Designing a minibinder against a putative Se/S carrier protein

The target is a putative Se/S carrier protein-like domain-containing protein from Oscillospiraceae, possibly one domain of it: MSGQYIIVSSITYAYKGKEILERKGIRASVERAPTEISECGCHYAIRIGNASLDRAIRILDHAHIKIISVGGGNYGIS

The starting design is a 79-residue minibinder: DLRIVRLERERFKDDSGEEILVYIPVFEDDEEGLYVFIAVFPLKGPDPIEYALWNDNNEDVELSEEEFERYIEALEEAL

Structure prediction before any mutation:
Amino acid sequence: MSGQYIIVSSITYAYKGKEILERKGIRASVERAPTEISECGCHYAIRIGNASLDRAIRILDHAHIKIISVGGGNYGIS
Amino acid sequence: DLRIVRLERERFKDDSGEEILVYIPVFEDDEEGLYVFIAVFPLKGPDPIEYALWNDNNEDVELSEEEFERYIEALEEAL
């Protein structure tokens, strides 16, 4: 519920994204994507807390990490 | 030689309830800098089902069979 997240389709890319974000000063962790977002449970979420979602998306996009979707309470859209 | 300067490990369950183990060693080469290796193992099985290596510029590094075995052996020694 709290915090923002970025959904990716590969666990290796989830952890790559986490490492990249942390090198840029954005604390992150990897979790299984919520069932409401991925019923198959094959997607993973990179949680970024209260950091800027737009900045995190740009960082990951520049690193060629494919983003499936994004969300979270701090994005301002429910 | 490769040195592990950081090692993270995580456990996850897929949608079928099977556990997978994720190890994320960060290796340091004295002349080449840092490399991040990730290896994903099934709970039961001889080999990782997925792995990746990338350098400090986030560029994927392709591994030969010999290089892969060296990274895996170094990881196993740290466990």
């Amino acid at each position: 519920m709290s915090g923002q997240y970025i959904i990716v389709s590969s666990i290796t890319y989830a952890y790559k994204g986490k490492e990249i974000l942390e090198r840029k000063g954005i604390r992150a962790s990897v979790e299984r994507a919520p069932t409401e977002i991925s019923e198959c449970g094959c997607h993973y979420a990179i949680r970024i807390g209260n950091a800027s979602l737009d900045r995190a998306i740009r960082i990951l996009d520049h690193a060629h990490i494919k983003i499936i979707s994004v969300g979270g309470g701090n994005y301002g859209i429910s | 030689d490769l040195r592990i300067v950081r090692l993270e490990r995580e456990r996850f369950k897929d949608d079928s309830g099977e556990e997978i183990l994720v190890y994320i060693p960060v290796f340091e080469d004295d002349e080449e800098g840092l490399y991040v290796f990730i290896a994903v193992f099934p709970l039961k099985g001889p080999d990782p089902i997925e792995y990746a290596l990338w350098n400090d510029n986030n560029e994927d590094v392709e591994l030969s069979e010999e290089e892969f075995e060296r990274y895996i052996e170094a990881l196993e020694e740290a466990l």

The site centers on a target helix carrying I11, T12, Y15, K16 and E19, flanked by target strand residues R32 and Y44. The binder lays a four-stranded sheet against it. All structures and binding changes here are computed, not measured. Each design is compared with the parent sequence, the best so far, and substitutions always refer to the binder.

What happens with F12M and N58D? F12 rests against target I11 and E31, while N58 touches target I20 and makes a backbone hydrogen bond with K16. Computed binding goes up, and both substitutions carry forward. M12 additionally reaches target Y15, R32 and Y44, and D58 adds a salt bridge to target R23. A flexible side chain and a complementary charge may each help.

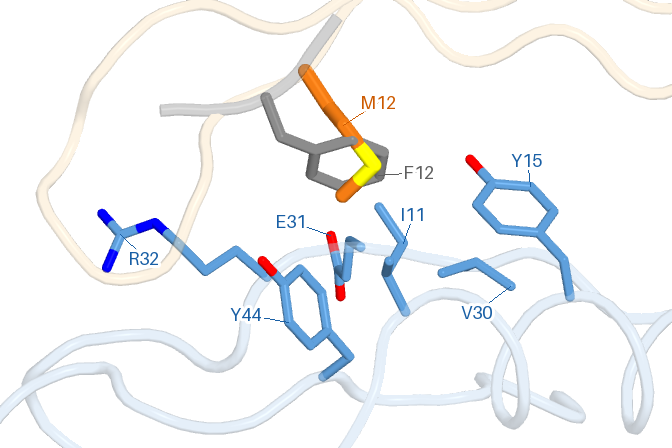
F12M beside target I11, Y15, E31 and Y44, with the old side chain gray, the new one orange and target residues blue. Throughout, dashed lines are the polar contacts of just the one model drawn; the text goes by what most predictions agree on, which may be fewer bonds.

How do D15A and W54Y fare? Loop residue D15 touches target C42 and hydrogen-bonds to Y44, and W54 lies against target K16. The design ranks higher and becomes the parent sequence. A15 nestles against target C42 and Y44, with a backbone hydrogen bond to the latter, while Y54 keeps the K16 contact. Removing a charge may let the loop settle closer.

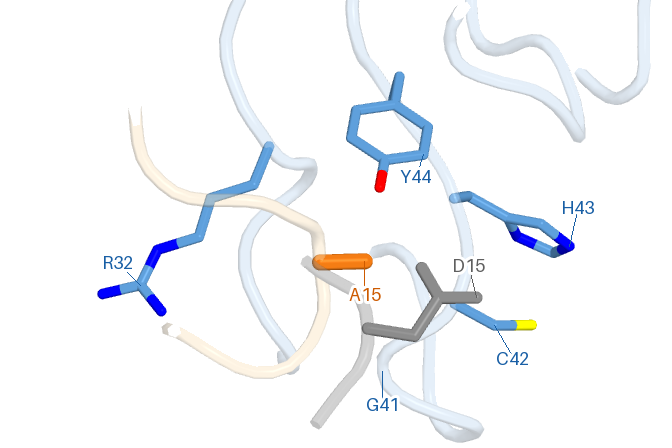
D15A with target C42, H43 and Y44.

What about D14E, I24F and I38V? D14 grazes target R32 and Y44, I24 contacts target Y15, and I38 spans target T12, Y15 and K16. The result is a large predicted loss. E14 hydrogen-bonds to target Y44 and F24 reaches K18, but V38 loses K16, and binder A15 loses its backbone bond. Reshaping the aliphatic surface over the helix may be the cost.

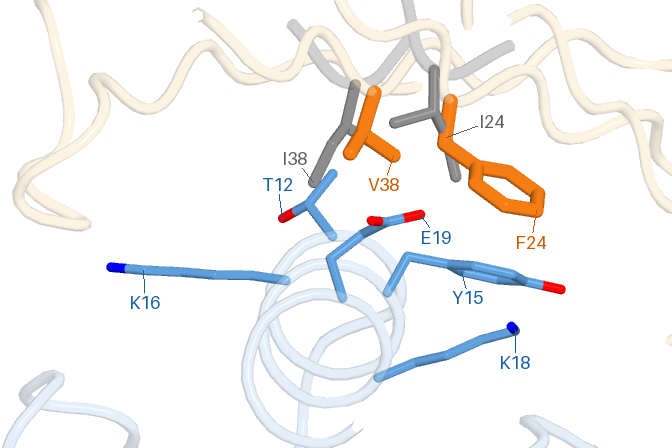
I38V and I24F with target T12, Y15, K16 and K18.

What follows from V22A and D60T? V22 sits against target Y15, while D60 hydrogen-bonds to target Y13 and pairs with K16. This design ranks far lower, and its placement on the target is too uncertain to read contacts from. A gap beside Y15 or the missing salt bridge could be responsible.

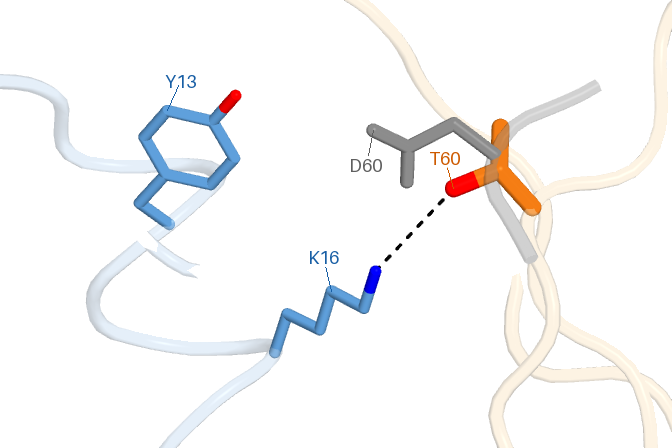
D60T with target Y13 and K16.

How does the interface respond to P48V and A52L? P48 has no consistent target contact, and A52 touches target T12. The modelled interaction gets stronger, so both are kept. V48 still has no lasting partner, but L52 extends across target T12, Y13 and K16. Leucine probably fills space that alanine leaves empty, though it is not tested alone.

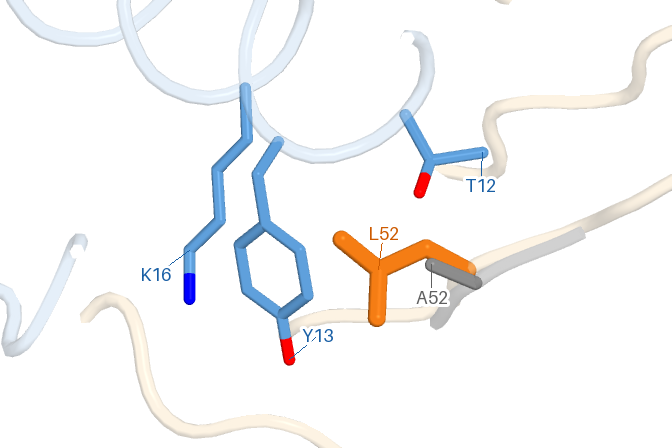
A52L with target T12, Y13 and K16.

What comes of I20V and E50K? I20 only brushes target I11, whereas E50 hydrogen-bonds to target S10 and T12. The predicted effect is positive, and the pair joins the parent sequence. V20 remains marginal, and K50 touches target T12 without those hydrogen bonds. The contacts do not explain the gain.

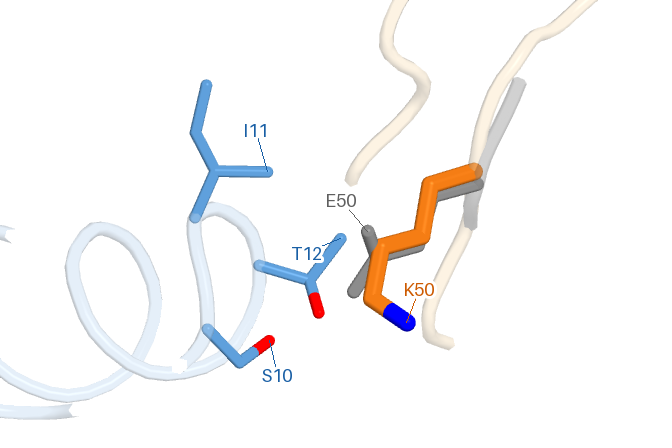
E50K with target S10, I11 and T12.

What do E8K, K13T and F68L do? E8 lies near target E19 and K13 against target R32, each facing its own charge, while F68 has no regular target contact. Computed binding goes up, and all three are retained. K8 forms salt bridges with target E19 and E22, although K18 is nearby, and neutral T13 still touches target R32. Relief of repulsion is a likely reason.

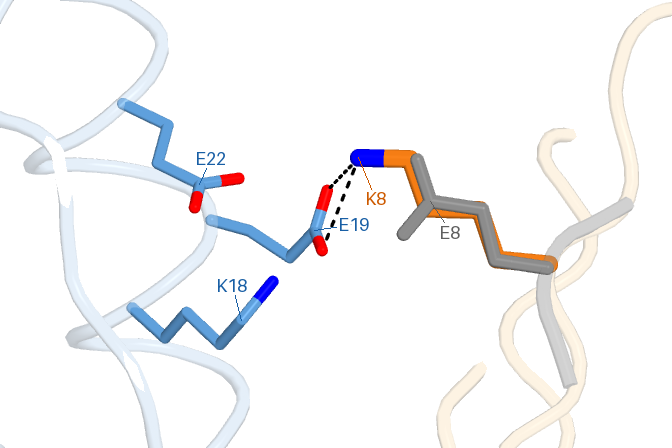
E8K with target K18, E19 and E22.

How do A15S and V40I compare? A15 lies against target C42 and Y44, and V40 against target I11. The ranking is about the same, so the parent sequence stays. S15 adds a hydrogen bond to target Y44, and I40 keeps the I11 contact. Both positions appear to accept slightly larger side chains.

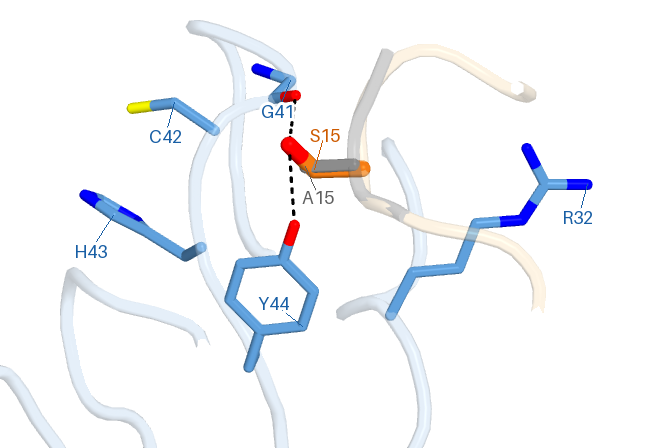
A15S with target C42, H43 and Y44.

What is the effect of E10Y, G17D and K50S? E10 touches and hydrogen-bonds to target Y15, G17 skims target R32, and K50 contacts target T12. Computed binding holds level, and none is adopted. Y10 trades the hydrogen bond for contact with target K18, D17 pairs with R32, and S50 hardly reaches the helix. Gains and losses may cancel.

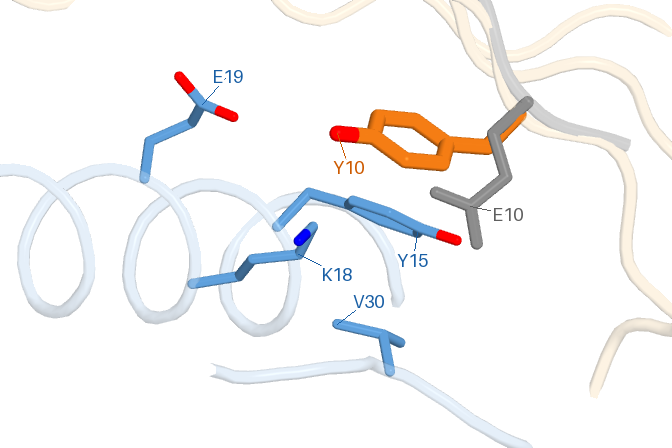
E10Y with target Y15 and K18.

Where do V22F and Y54E lead? V22 contacts target Y15, and Y54 lies along target K16. The predicted effect is strongly negative, with no reliable binding arrangement. Phenylalanine may crowd Y15, or glutamate may cover the lysine's hydrocarbon stem poorly. Shrinking and enlarging V22 both accompany large losses, though neither change is isolated.

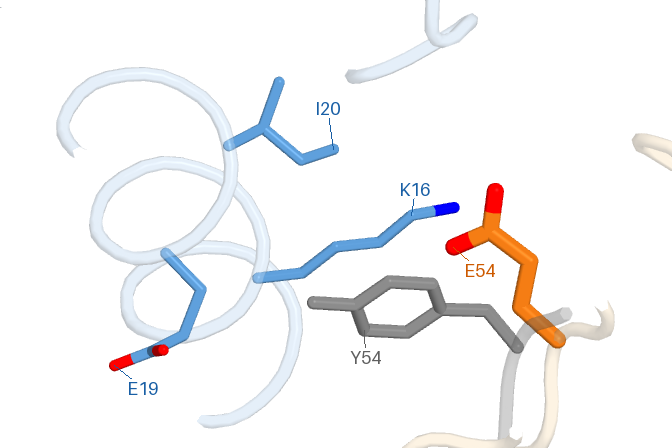
Y54E, laid onto the earlier design's pose, with target K16, E19 and I20.

What about A15V with Y51F? A15 touches target C42 and Y44, and Y51 has only glancing contact with target T12. The predicted effect is neutral, leaving the parent sequence in place. V15 keeps the backbone bond and adds target H43, while F51 stays peripheral. Position 15 seems to suit several small, uncharged residues.

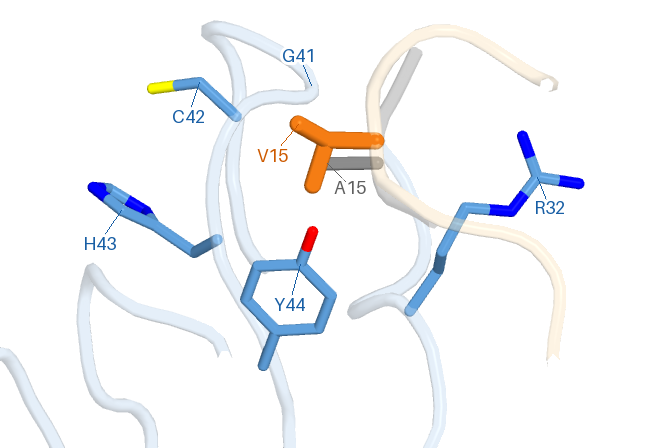
A15V with target C42, H43 and Y44.

How do T13Q, Y54M and D60V turn out? T13 touches target R32, Y54 touches target K16, and D60 bonds with target Y13 and K16. The design ranks about level and is not kept. Q13 makes only light contact, M54 covers target K16 and I20, and V60 rests on Y13 without polar bonds. The D60 salt bridge therefore looks dispensable here, which points toward V22A in the earlier loss with D60T.

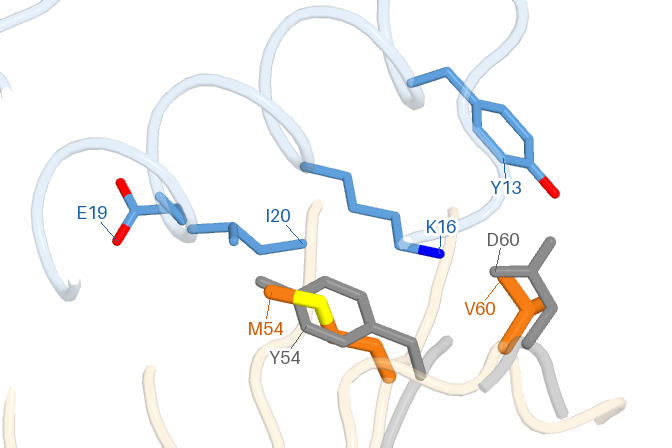
Y54M and D60V with target Y13, K16 and I20.

What happens with I38Y and K50H? I38 sits over target T12, Y15 and K16, and K50 meets target T12. The modelled interaction gets much weaker. Y38 hydrogen-bonds to the backbone of target Y15, but both substituted residues lose T12, with H50 moving to I11. Binder K8 also loses its bridge to target E22. The bulky ring may push the sheet out of position.

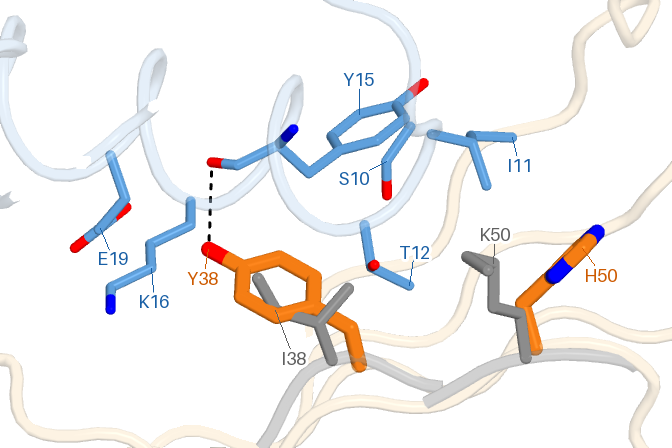
I38Y and K50H with target I11, T12, Y15 and K16.

How do D14Q, I24K and Y51H fare? D14 lightly touches target R32 and Y44, I24 lies against target Y15 and E19, and Y51 grazes target T12. Computed binding goes down sharply. Q14 makes a backbone bond with target R32, and H51 stays marginal. K24 pairs with target E19 but also approaches K18. Placing a charge in this tightly fitted patch may cost more than the salt bridge returns.

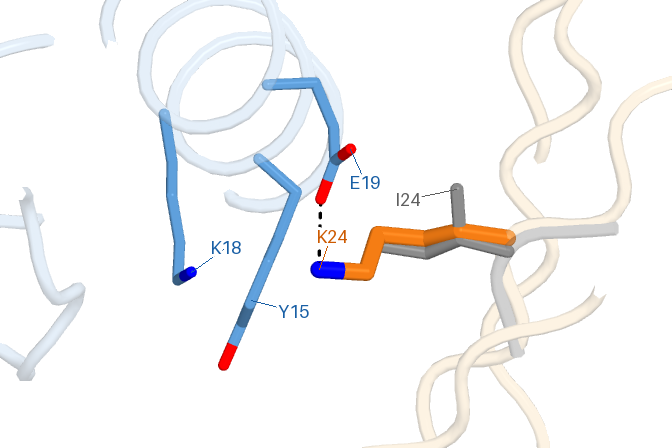
I24K with target Y15, K18 and E19.

What results from E10S and D14Y? E10 hydrogen-bonds to target Y15, and D14 sits at the fringe of target R32 and Y44. The design ranks lower. S10 touches target Y15 without that bond, while Y14 reaches target I11 and makes a backbone bond with R32. Binder A15 loses its packing against target Y44, suggesting that the ring shifts the loop.

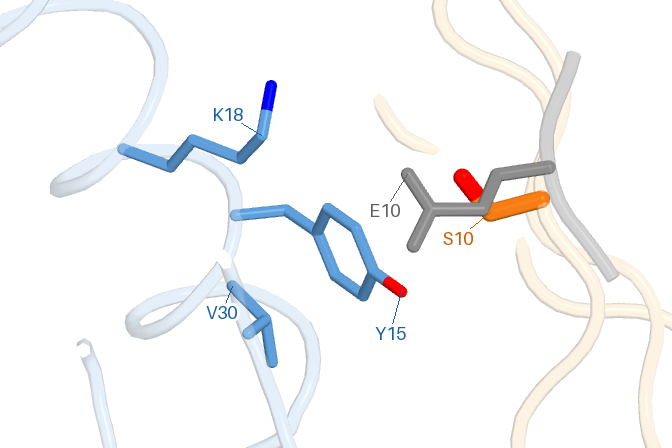
E10S with target Y15, K18 and V30.

What do E10V and D14W bring? Again E10 starts out bonded to target Y15, with D14 just reaching target R32 and Y44. The outcome is a predicted loss. V10 touches target Y15 without a hydrogen bond, and W14 meets target I11, which binder V40 no longer contacts. Since the E10Y design loses the same bond yet holds level, bulk at position 14 is a plausible cause, though smaller residues at 10 may contribute.

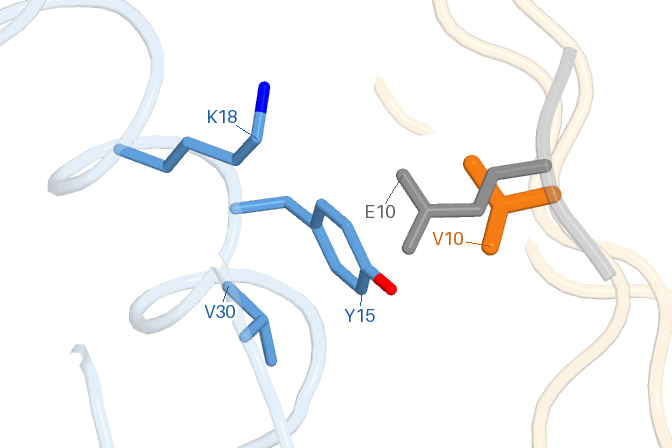
E10V with target Y15, K18 and V30.

The best design overall is the one completed by E8K, K13T and F68L, which ranks far higher than the start and has a confidently predicted interface: DLRIVRLKRERMTDASGEEVLVYIPVFEDDEEGLYVFIAVFPLKGPDVIKYLLYNDNDEDVELSEEELERYIEALEEAL

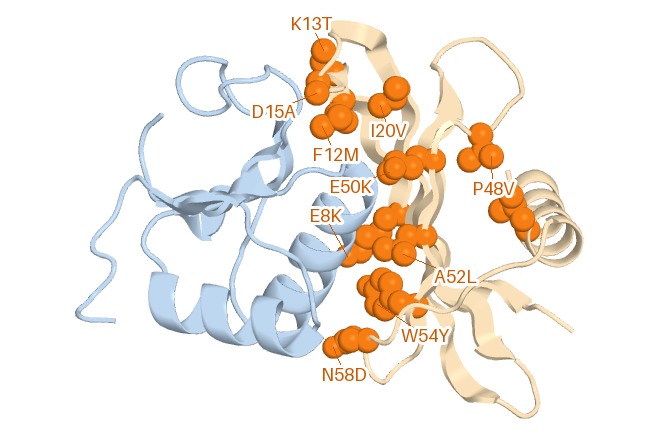
The final complex, with the target pale blue, the binder pale orange and side chains that differ from the start as orange spheres.

For this target, the predictions favor a closely fitted nonpolar surface over the helix. Binder M12, V22, I24 and I38 surround target Y15, V40 meets target I11, and L52 covers target T12, Y13 and K16. Binder position 15 suits a small, uncharged residue beside target Y44, and position 54 accepts tyrosine or methionine along target K16. At the edges, the favored design matches charges, with binder K8 facing target E19 and E22, D58 facing R23, and neutral T13 beside R32.

The predictions argue against resizing binder V22 or I38, putting a ring or charge at 24, and placing large aromatics at 14, although each is tested only alongside other substitutions. An added hydrogen bond or salt bridge does not reliably raise computed binding, especially when the central packing is disturbed.